What a minibinder needs to bind a carboxypeptidase regulatory-like domain

The binder covers an exposed strand edge, the side chains flanking it and the C-terminal stretch of a carboxypeptidase regulatory-like domain-containing protein from Bacillota. The sequence shown may be just one domain of that protein.

Target sequence: MPQGYLRIEVYNEQSLPVSNATVTIFNGNLMVRQVVCEKTDAMGRCKEIALEAPHPSLSQQSTTARRPYSTYSVEVSHVEYDTEVVHNVQIFADIGSTLTVILREKKGETPGRNENDLGEHKLFTGTGRTYA

Starting binder: DDDDDEYEEIPGNLIIKAKKLNPIGGKDPQIIAYIRSKDDSLNSKNIDLDKKKEDVKLISTALGDDLELVSVQKTTDPNGQTAMVFLLRKKKQ

Here is the predicted structure of the unmutated complex.
Amino acid sequence: MPQGYLRIEVYNEQSLPVSNATVTIFNGNLMVRQVVCEKTDAMGRCKEIALEAPHPSLSQQSTTARRPYSTYSVEVSHVEYDTEVVHNVQIFADIGSTLTVILREKKGETPGRNENDLGEHKLFTGTGRTYA
Amino acid sequence: DDDDDEYEEIPGNLIIKAKKLNPIGGKDPQIIAYIRSKDDSLNSKNIDLDKKKEDVKLISTALGDDLELVSVQKTTDPNGQTAMVFLLRKKKQ
């Protein structure tokens, strides 16, 4: 199975790295199939993560509406911060990318949870060309 | 391209397009913004967070909302050009 690569960086509102944040990656948006769970280091970073993505040739000359990427949900949690979930993170085969997530300090004793959805954006796949 | 028709262009030296999402189910409105550049200024510098905050201010001003950054994905498109996808939301008051 072809793979794309994702690096996670985690910062707070003061632009400082957040260490020991838990980064959990799920295949798809239902968050039922966990594929990665890592903790951030002192620089707010995880090791680069390999994620399955469609073969790049599937996007060429196709008349089907096949997507040249797979989608993942990324959950970032930490005991002192509200949890941020980002749905529809697009991963392309043989492409490395960096997702930077900003955490905000929790307001009460229990971390809050925010779910955020990138939707089905086409800017990366529609750079002057569209696939059908 | 039908997705390009849904995006508002934001004035500036970079190619910035933004799209307002109206979520269903009572979630706060969210904004996806794309920044594309043909030069290496986006690729060559990782004093990125301060620059990303400036970009968020430009987007906030153009769209008339007080926005905060949730995430940004920096990637390379299939043509080898750097692209950034910003996920923004309205600040809670």

The binder's fourth strand pairs with the target's strand from Thr98 to Ile102. Its helix lies near target Tyr11 and Ser15, while its third and fifth strands meet the target's tail around Asn116, Leu118 and Phe124. All structures here are computed, so every effect on binding is a prediction and not a measurement. Each trial makes several replacements in the template, the best design so far, which is initially the starting binder.

1. What is the verdict on D2P, V70K, Q73R and L87F? Strongly detrimental, by prediction. In the template, binder Val70 and Leu87 rest against target Asn116, and binder Gln73 hydrogen-bonds to target Ser97 and the Gln90 backbone. The variant cannot be placed reliably on the target, so its contacts are unknown. Added charge and bulk may disrupt the interface, but no single replacement can be blamed.

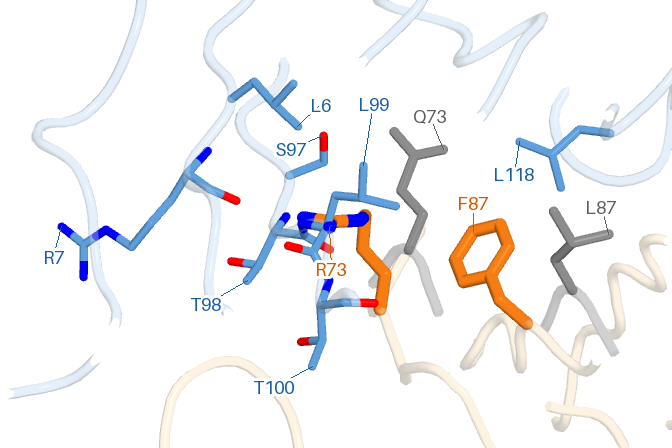
Q73R and L87F are shown with the variant laid onto the earlier design's pose, old side chains gray, new ones orange, and target residues, including Ser97, Thr98 and Leu118, blue. Only one of the repeated predictions is pictured each time, with dashes for its possible hydrogen bonds; the discussion ignores those that don't recur across predictions.

2. Does the variant with N46D, V70I and T75M bind more tightly or more loosely than the template? Neither; it is predicted to bind about as well, and the template stays. Binder Ile70 keeps valine's backbone pairing with target Ile102 and its contact with Asn116. Binder Met75 reaches target Phe92 and Ser97 as well as the Phe124 that threonine touches, without a clear benefit here. Binder position 46 makes no lasting contact.

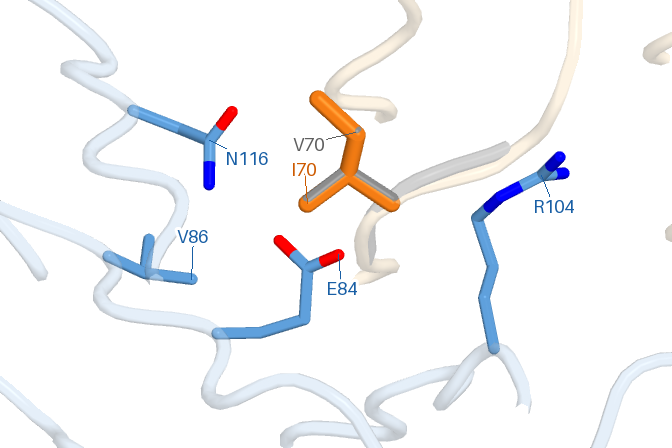
V70I is shown with target Glu84, Val86, Arg104 and Asn116.

3. Would N46D, D55L and K74Q make the binder better? Probably, yes, by prediction, and all three enter the template. Binder positions 46 and 55 have no stable target contact, and Gln74 pairs with the backbone of target Thr98 just as lysine does. Elsewhere, binder Lys52 gains a salt bridge to target Glu9, while binder Gln30 and Lys53 lose hydrogen bonds to the target backbone. The bridge may help, but the contacts do not show which replacement is responsible.

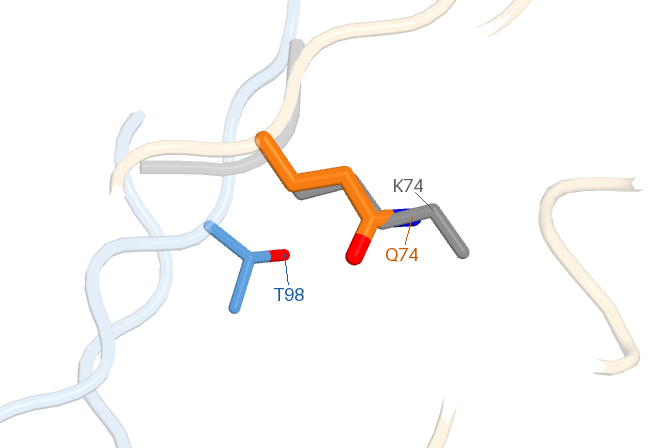
K74Q is shown beside target Thr98.

4. Were the binder to carry Q30N, P78I and R89Q, how would it fare? Likely on par with the template in the model, so none is kept. Binder Asn30 preserves the hydrogen bond to target Asn116, and loop residue Ile78 only grazes the tail. Binder Gln89 gives up arginine's salt bridge to target Glu84 but also removes a positive charge beside Arg104, effects that may cancel.

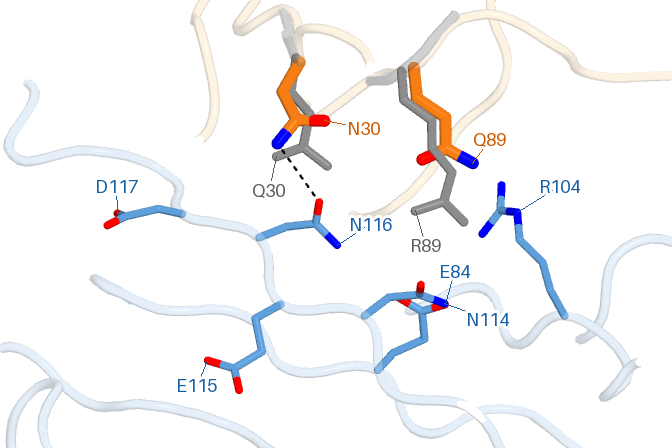
R89Q and Q30N are shown with target Glu84, Arg104 and Asn116.

5. True or false: D1G, P11V, V70I and T75M together weaken binding. False; predicted binding strengthens, and all four join the template. Binder Met75 trades threonine's hydrogen bond to the target Gly96 backbone for contact with Phe92, while still touching Ser97 and Phe124. A flexible, nonpolar side chain plausibly suits these aromatic rings. Binder Ile70 keeps valine's contacts, and positions 1 and 11 have no lasting ones. Since V70I and T75M give no gain in trial 2, the improvement may depend on the surrounding sequence.

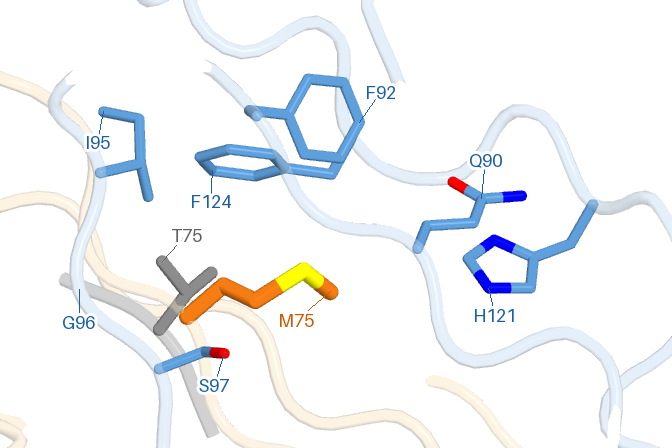
T75M is shown with target Phe92, Gly96, Ser97 and Phe124.

6. True or false: a variant with K52N, L69W, A83I and L87F would outperform the template. False; it is predicted to underperform and is dropped. Binder Asn52 loses lysine's salt bridge to target Glu9 and hydrogen bond to Thr100. Binder Trp69 adds contact with target Thr100, Phe87 adds contact with Asp117, and Ile83 still meets Phe124. The larger side chains may fit poorly, or may fail to repay the lost polar bonds.

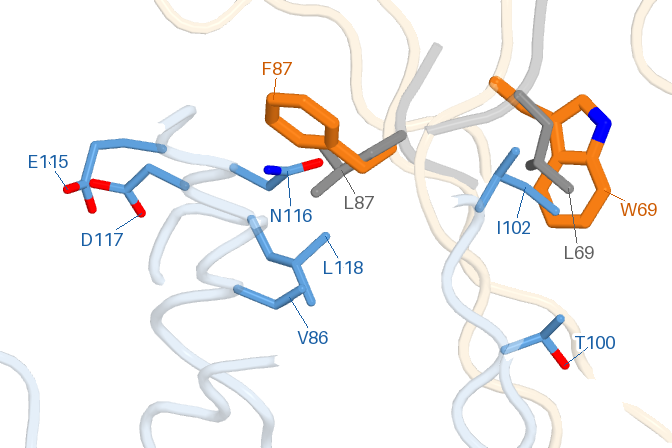
L87F and L69W are shown with target Thr100, Ile102, Asn116, Asp117 and Leu118.

7. What is the verdict on Y34I, Q74Y, D77T and R89Y? Strongly detrimental in the prediction, so the template stands. In the template, binder Tyr34 lies against target Leu123 and Tyr131, Gln74 against Thr98, Asp77 against Phe124 and Gly128, and Arg89 against Arg104. The variant yields no trustworthy bound arrangement, leaving the cause unresolved.

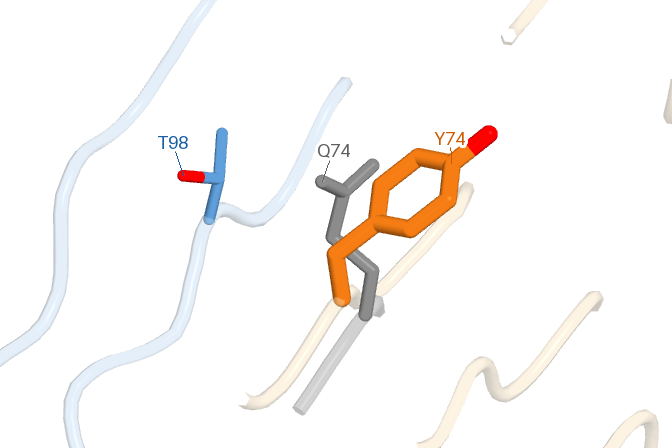
Q74Y is shown beside target Thr98.

8. Do Y34M, T76M and R89D tighten or loosen binding? Neither; modelled binding is about the same, and they are not retained. Binder Met34 keeps contact with target Leu123 but loses Tyr131, while position 76 stays marginal. Binder Asp89 turns a like-charge pairing with target Arg104 into a salt bridge. Any benefit may be offset by lost tail contacts, including those of binder Arg36 and Asp77.

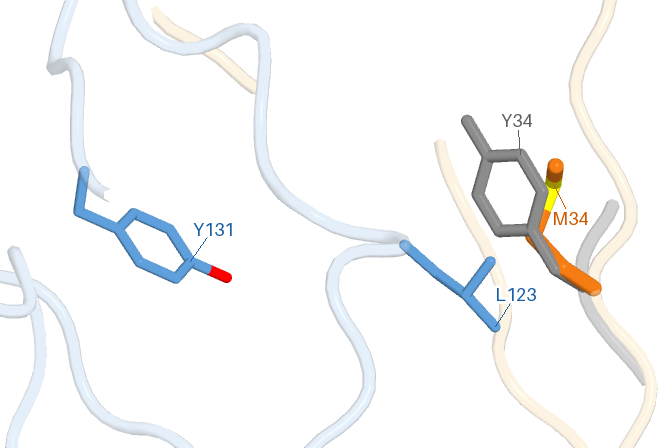
Y34M is shown with target Leu123 and Tyr131.

9. Would E68N, Q73E and M75L improve the binder? Probably not; the prediction looks worse, and the template stays. Binder Asn68 removes a negative charge near target Glu13, and Leu75 touches the same residues as methionine. Binder Glu73 still bonds to the target Gln90 backbone but loses Ser97. Glutamine's neutral amide, which both donates and accepts hydrogen bonds, may suit this spot better than a carboxylate.

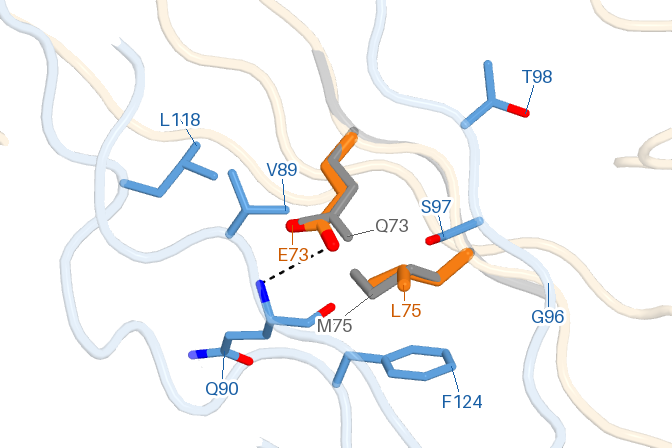
Q73E and M75L are shown with target Gln90, Ser97 and Phe124.

10. How would a binder carrying D5E, Y34T and M84L fare? Likely level with the template in predicted binding, so it is set aside. Binder Thr34 retains target Leu123 and loses Tyr131, Leu84 merely brushes Leu123, and Glu5 has no lasting contact. As in trial 8, an aromatic ring at binder position 34 appears dispensable.

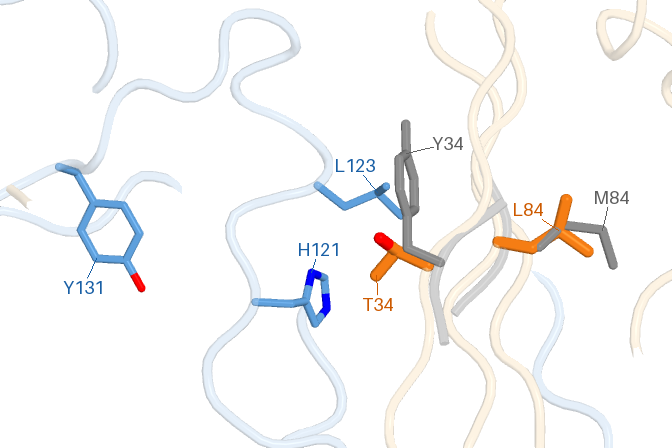
Y34T and M84L are shown with target His121, Leu123 and Tyr131.

11. True or false: K17Q, R36S, K52V and I70K make a weaker binder. True, by prediction, and they are discarded. Binder Val52 cannot make lysine's bonds to target Glu9 and Thr100, Ser36 loses target Thr130, and Gln17 loses a faint touch on the tail. Binder Lys70 keeps the backbone pairing and adds a hydrogen bond to target Asn116. Losing Lys52 is a plausible cost shared with trial 6, though neither trial isolates it.

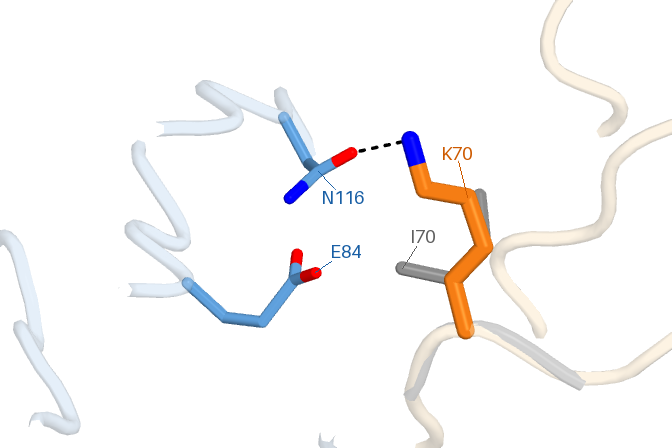
I70K is shown with target Glu84 and Asn116.

12. True or false: the variant with Y34M, R36Y, V72N and Q74R would beat the template. False; its predicted binding is weaker, and the template holds. Binder Asn72 and Arg74 preserve their backbone bonds but no longer nestle against target Thr100 and Thr98. Binder Met34 exchanges target Tyr131 for His121, and Tyr36 shifts from Thr130 to Tyr131. Since Y34M appears in a tie in trial 8, the poorer side-chain fit along the strand is a likelier cause.

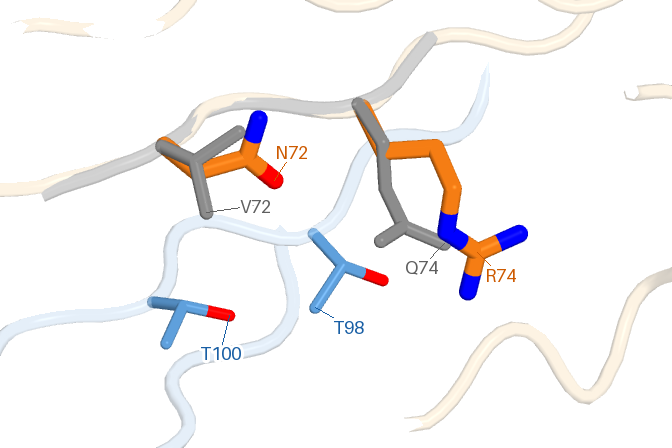
Q74R and V72N are shown with target Thr98 and Thr100.

13. What is the verdict on N22A, R36T and P78K? Neutral in the model, so none is carried forward. Binder Thr36 loses target Thr130 and only skims Leu123, while Lys78 has less contact with target Ile95 than proline does. Binder position 22 stays out of contact. These peripheral contacts seem to matter little, although a new hydrogen bond from binder Ser71 to the target Thr100 backbone may compensate.

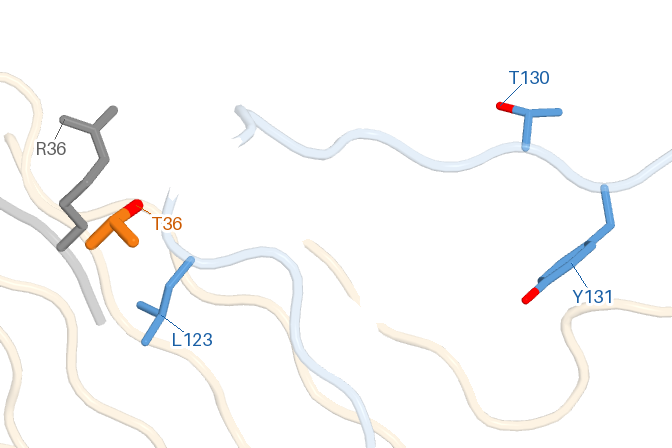
R36T is shown with target Leu123, Thr130 and Tyr131.

14. With K17L, Y34M, V72M and Q73V, is binding tighter or looser? Looser, by prediction, so the template is unchanged. Binder Val73 touches target Leu118 but cannot form glutamine's hydrogen bonds to Gln90 and Ser97, which echoes the loss in trial 9. Binder Met72 keeps valine's contacts with target Thr100, though it lacks the branched shape that favors strands. Binder Met34 again swaps target Tyr131 for His121, and Leu17 loses a slight contact with the tail.

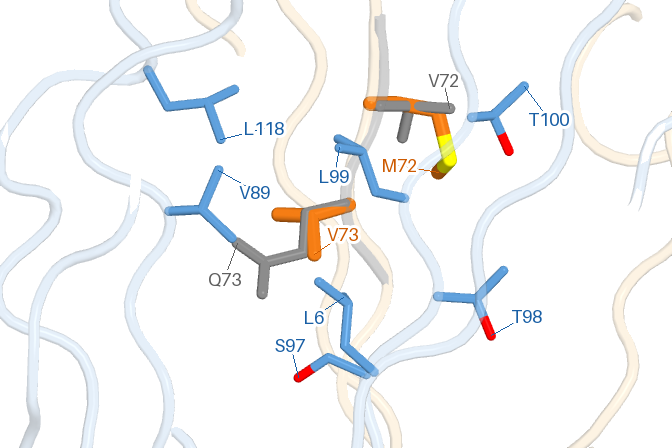
Q73V and V72M are shown with target Ser97, Thr100 and Leu118.

15. Would L55D, I70V, Q74K and M75T make the binder better? Probably not; the computed result is worse, and the template stays. All four restore starting residues. Binder Thr75 regains its bond to the target Gly96 backbone but loses Phe92, Lys74 loses side-chain contact with Thr98, and Val70 matches isoleucine's contacts. Binder position 55 remains out of contact. Binder Lys52, although unchanged, loses target Glu9 and Thr100. The result supports the template's four residues as a group.

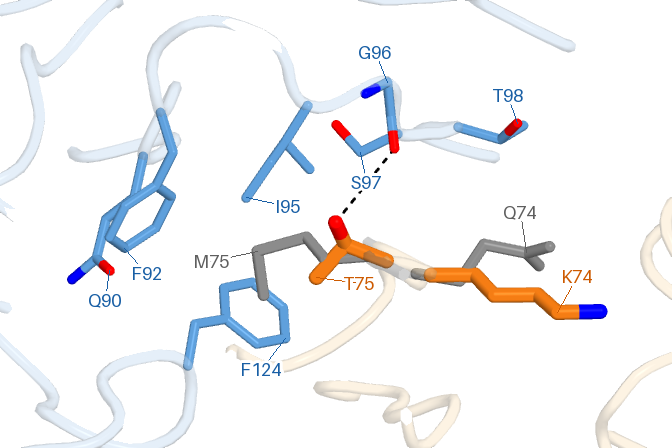
M75T and Q74K are shown with target Phe92, Gly96, Thr98 and Phe124.

16. Were the binder to carry K52R, T76I, A83S and R89Q, how would it compare? Likely worse than the template in the model, so these are dropped. Binder Arg52 keeps the salt bridge to target Glu9 but loses the hydrogen bond to Thr100, suggesting that charge alone may not suffice. Polar binder Ser83 has little of alanine's contact with target Phe124, another possible cost. Binder Ile76 and Gln89 make only glancing contacts.

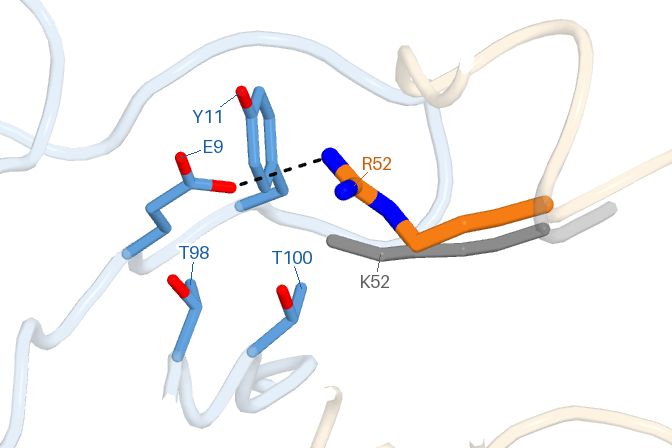
K52R is shown with target Glu9, Tyr11 and Thr100.

17. True or false: Y34L, L69G, I70K and V72S weaken binding. True, in the prediction, and the template is kept. Binder Gly69 has no side chain to cover target Ile102, and Ser72 loses valine's fit against Thr100. Binder Lys70 hydrogen-bonds to target Asn116 but no longer lies snugly against it, and Leu34 loses Tyr131. The backbone pairing survives, which suggests that it needs support from nonpolar side chains.

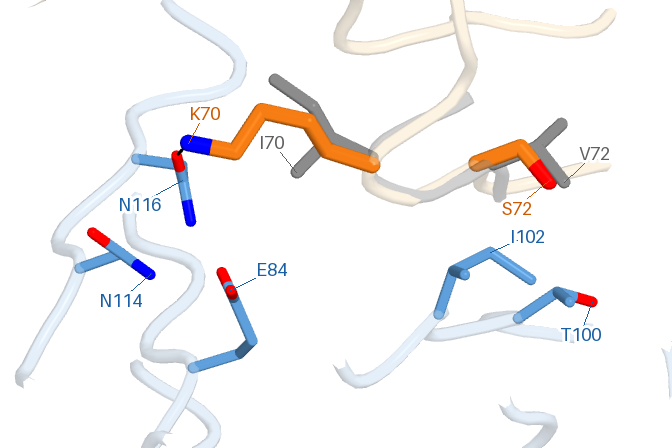
I70K and V72S are shown with target Thr100, Ile102 and Asn116.

The best design overall comes from trial 5 and carries D1G, P11V, N46D, D55L, V70I, K74Q and T75M. It is predicted to bind better than the starting binder, with a confidently modelled interface.

Final binder: GDDDDEYEEIVGNLIIKAKKLNPIGGKDPQIIAYIRSKDDSLNSKDIDLDKKKELVKLISTALGDDLELISVQQMTDPNGQTAMVFLLRKKKQ

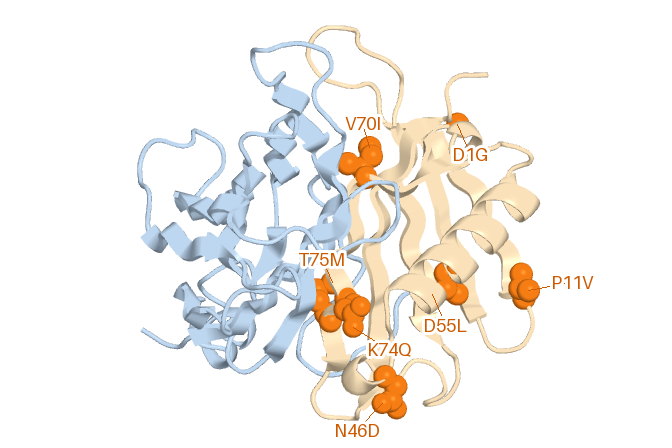
The whole final complex is shown with the target pale blue, the binder pale orange and the side chains that differ from the start as orange spheres.

The predictions favor a binder strand whose positions 70, 72 and 74 pair with the backbone of target Ile102, Thr100 and Thr98. Along it they favor medium-sized nonpolar side chains at 69, 70 and 72, glutamine at 73 for target Gln90 and Ser97, glutamine at 74, and methionine at 75 against Phe92 and Phe124. Beside the strand, they favor binder Lys52 for target Glu9 and Thr100, a small nonpolar Ala83 against Phe124, and Leu87 against Asn116 and Leu118. Binder positions 34, 36, 78 and 89 appear more tolerant.

The predictions disfavor variants that replace binder Lys52, Val72, Gln73 or Ala83, or that put glycine or tryptophan at 69, lysine at 70, arginine or tyrosine at 74, or phenylalanine at 87. Because replacements always come in groups, each preference is an inference from the pattern across trials.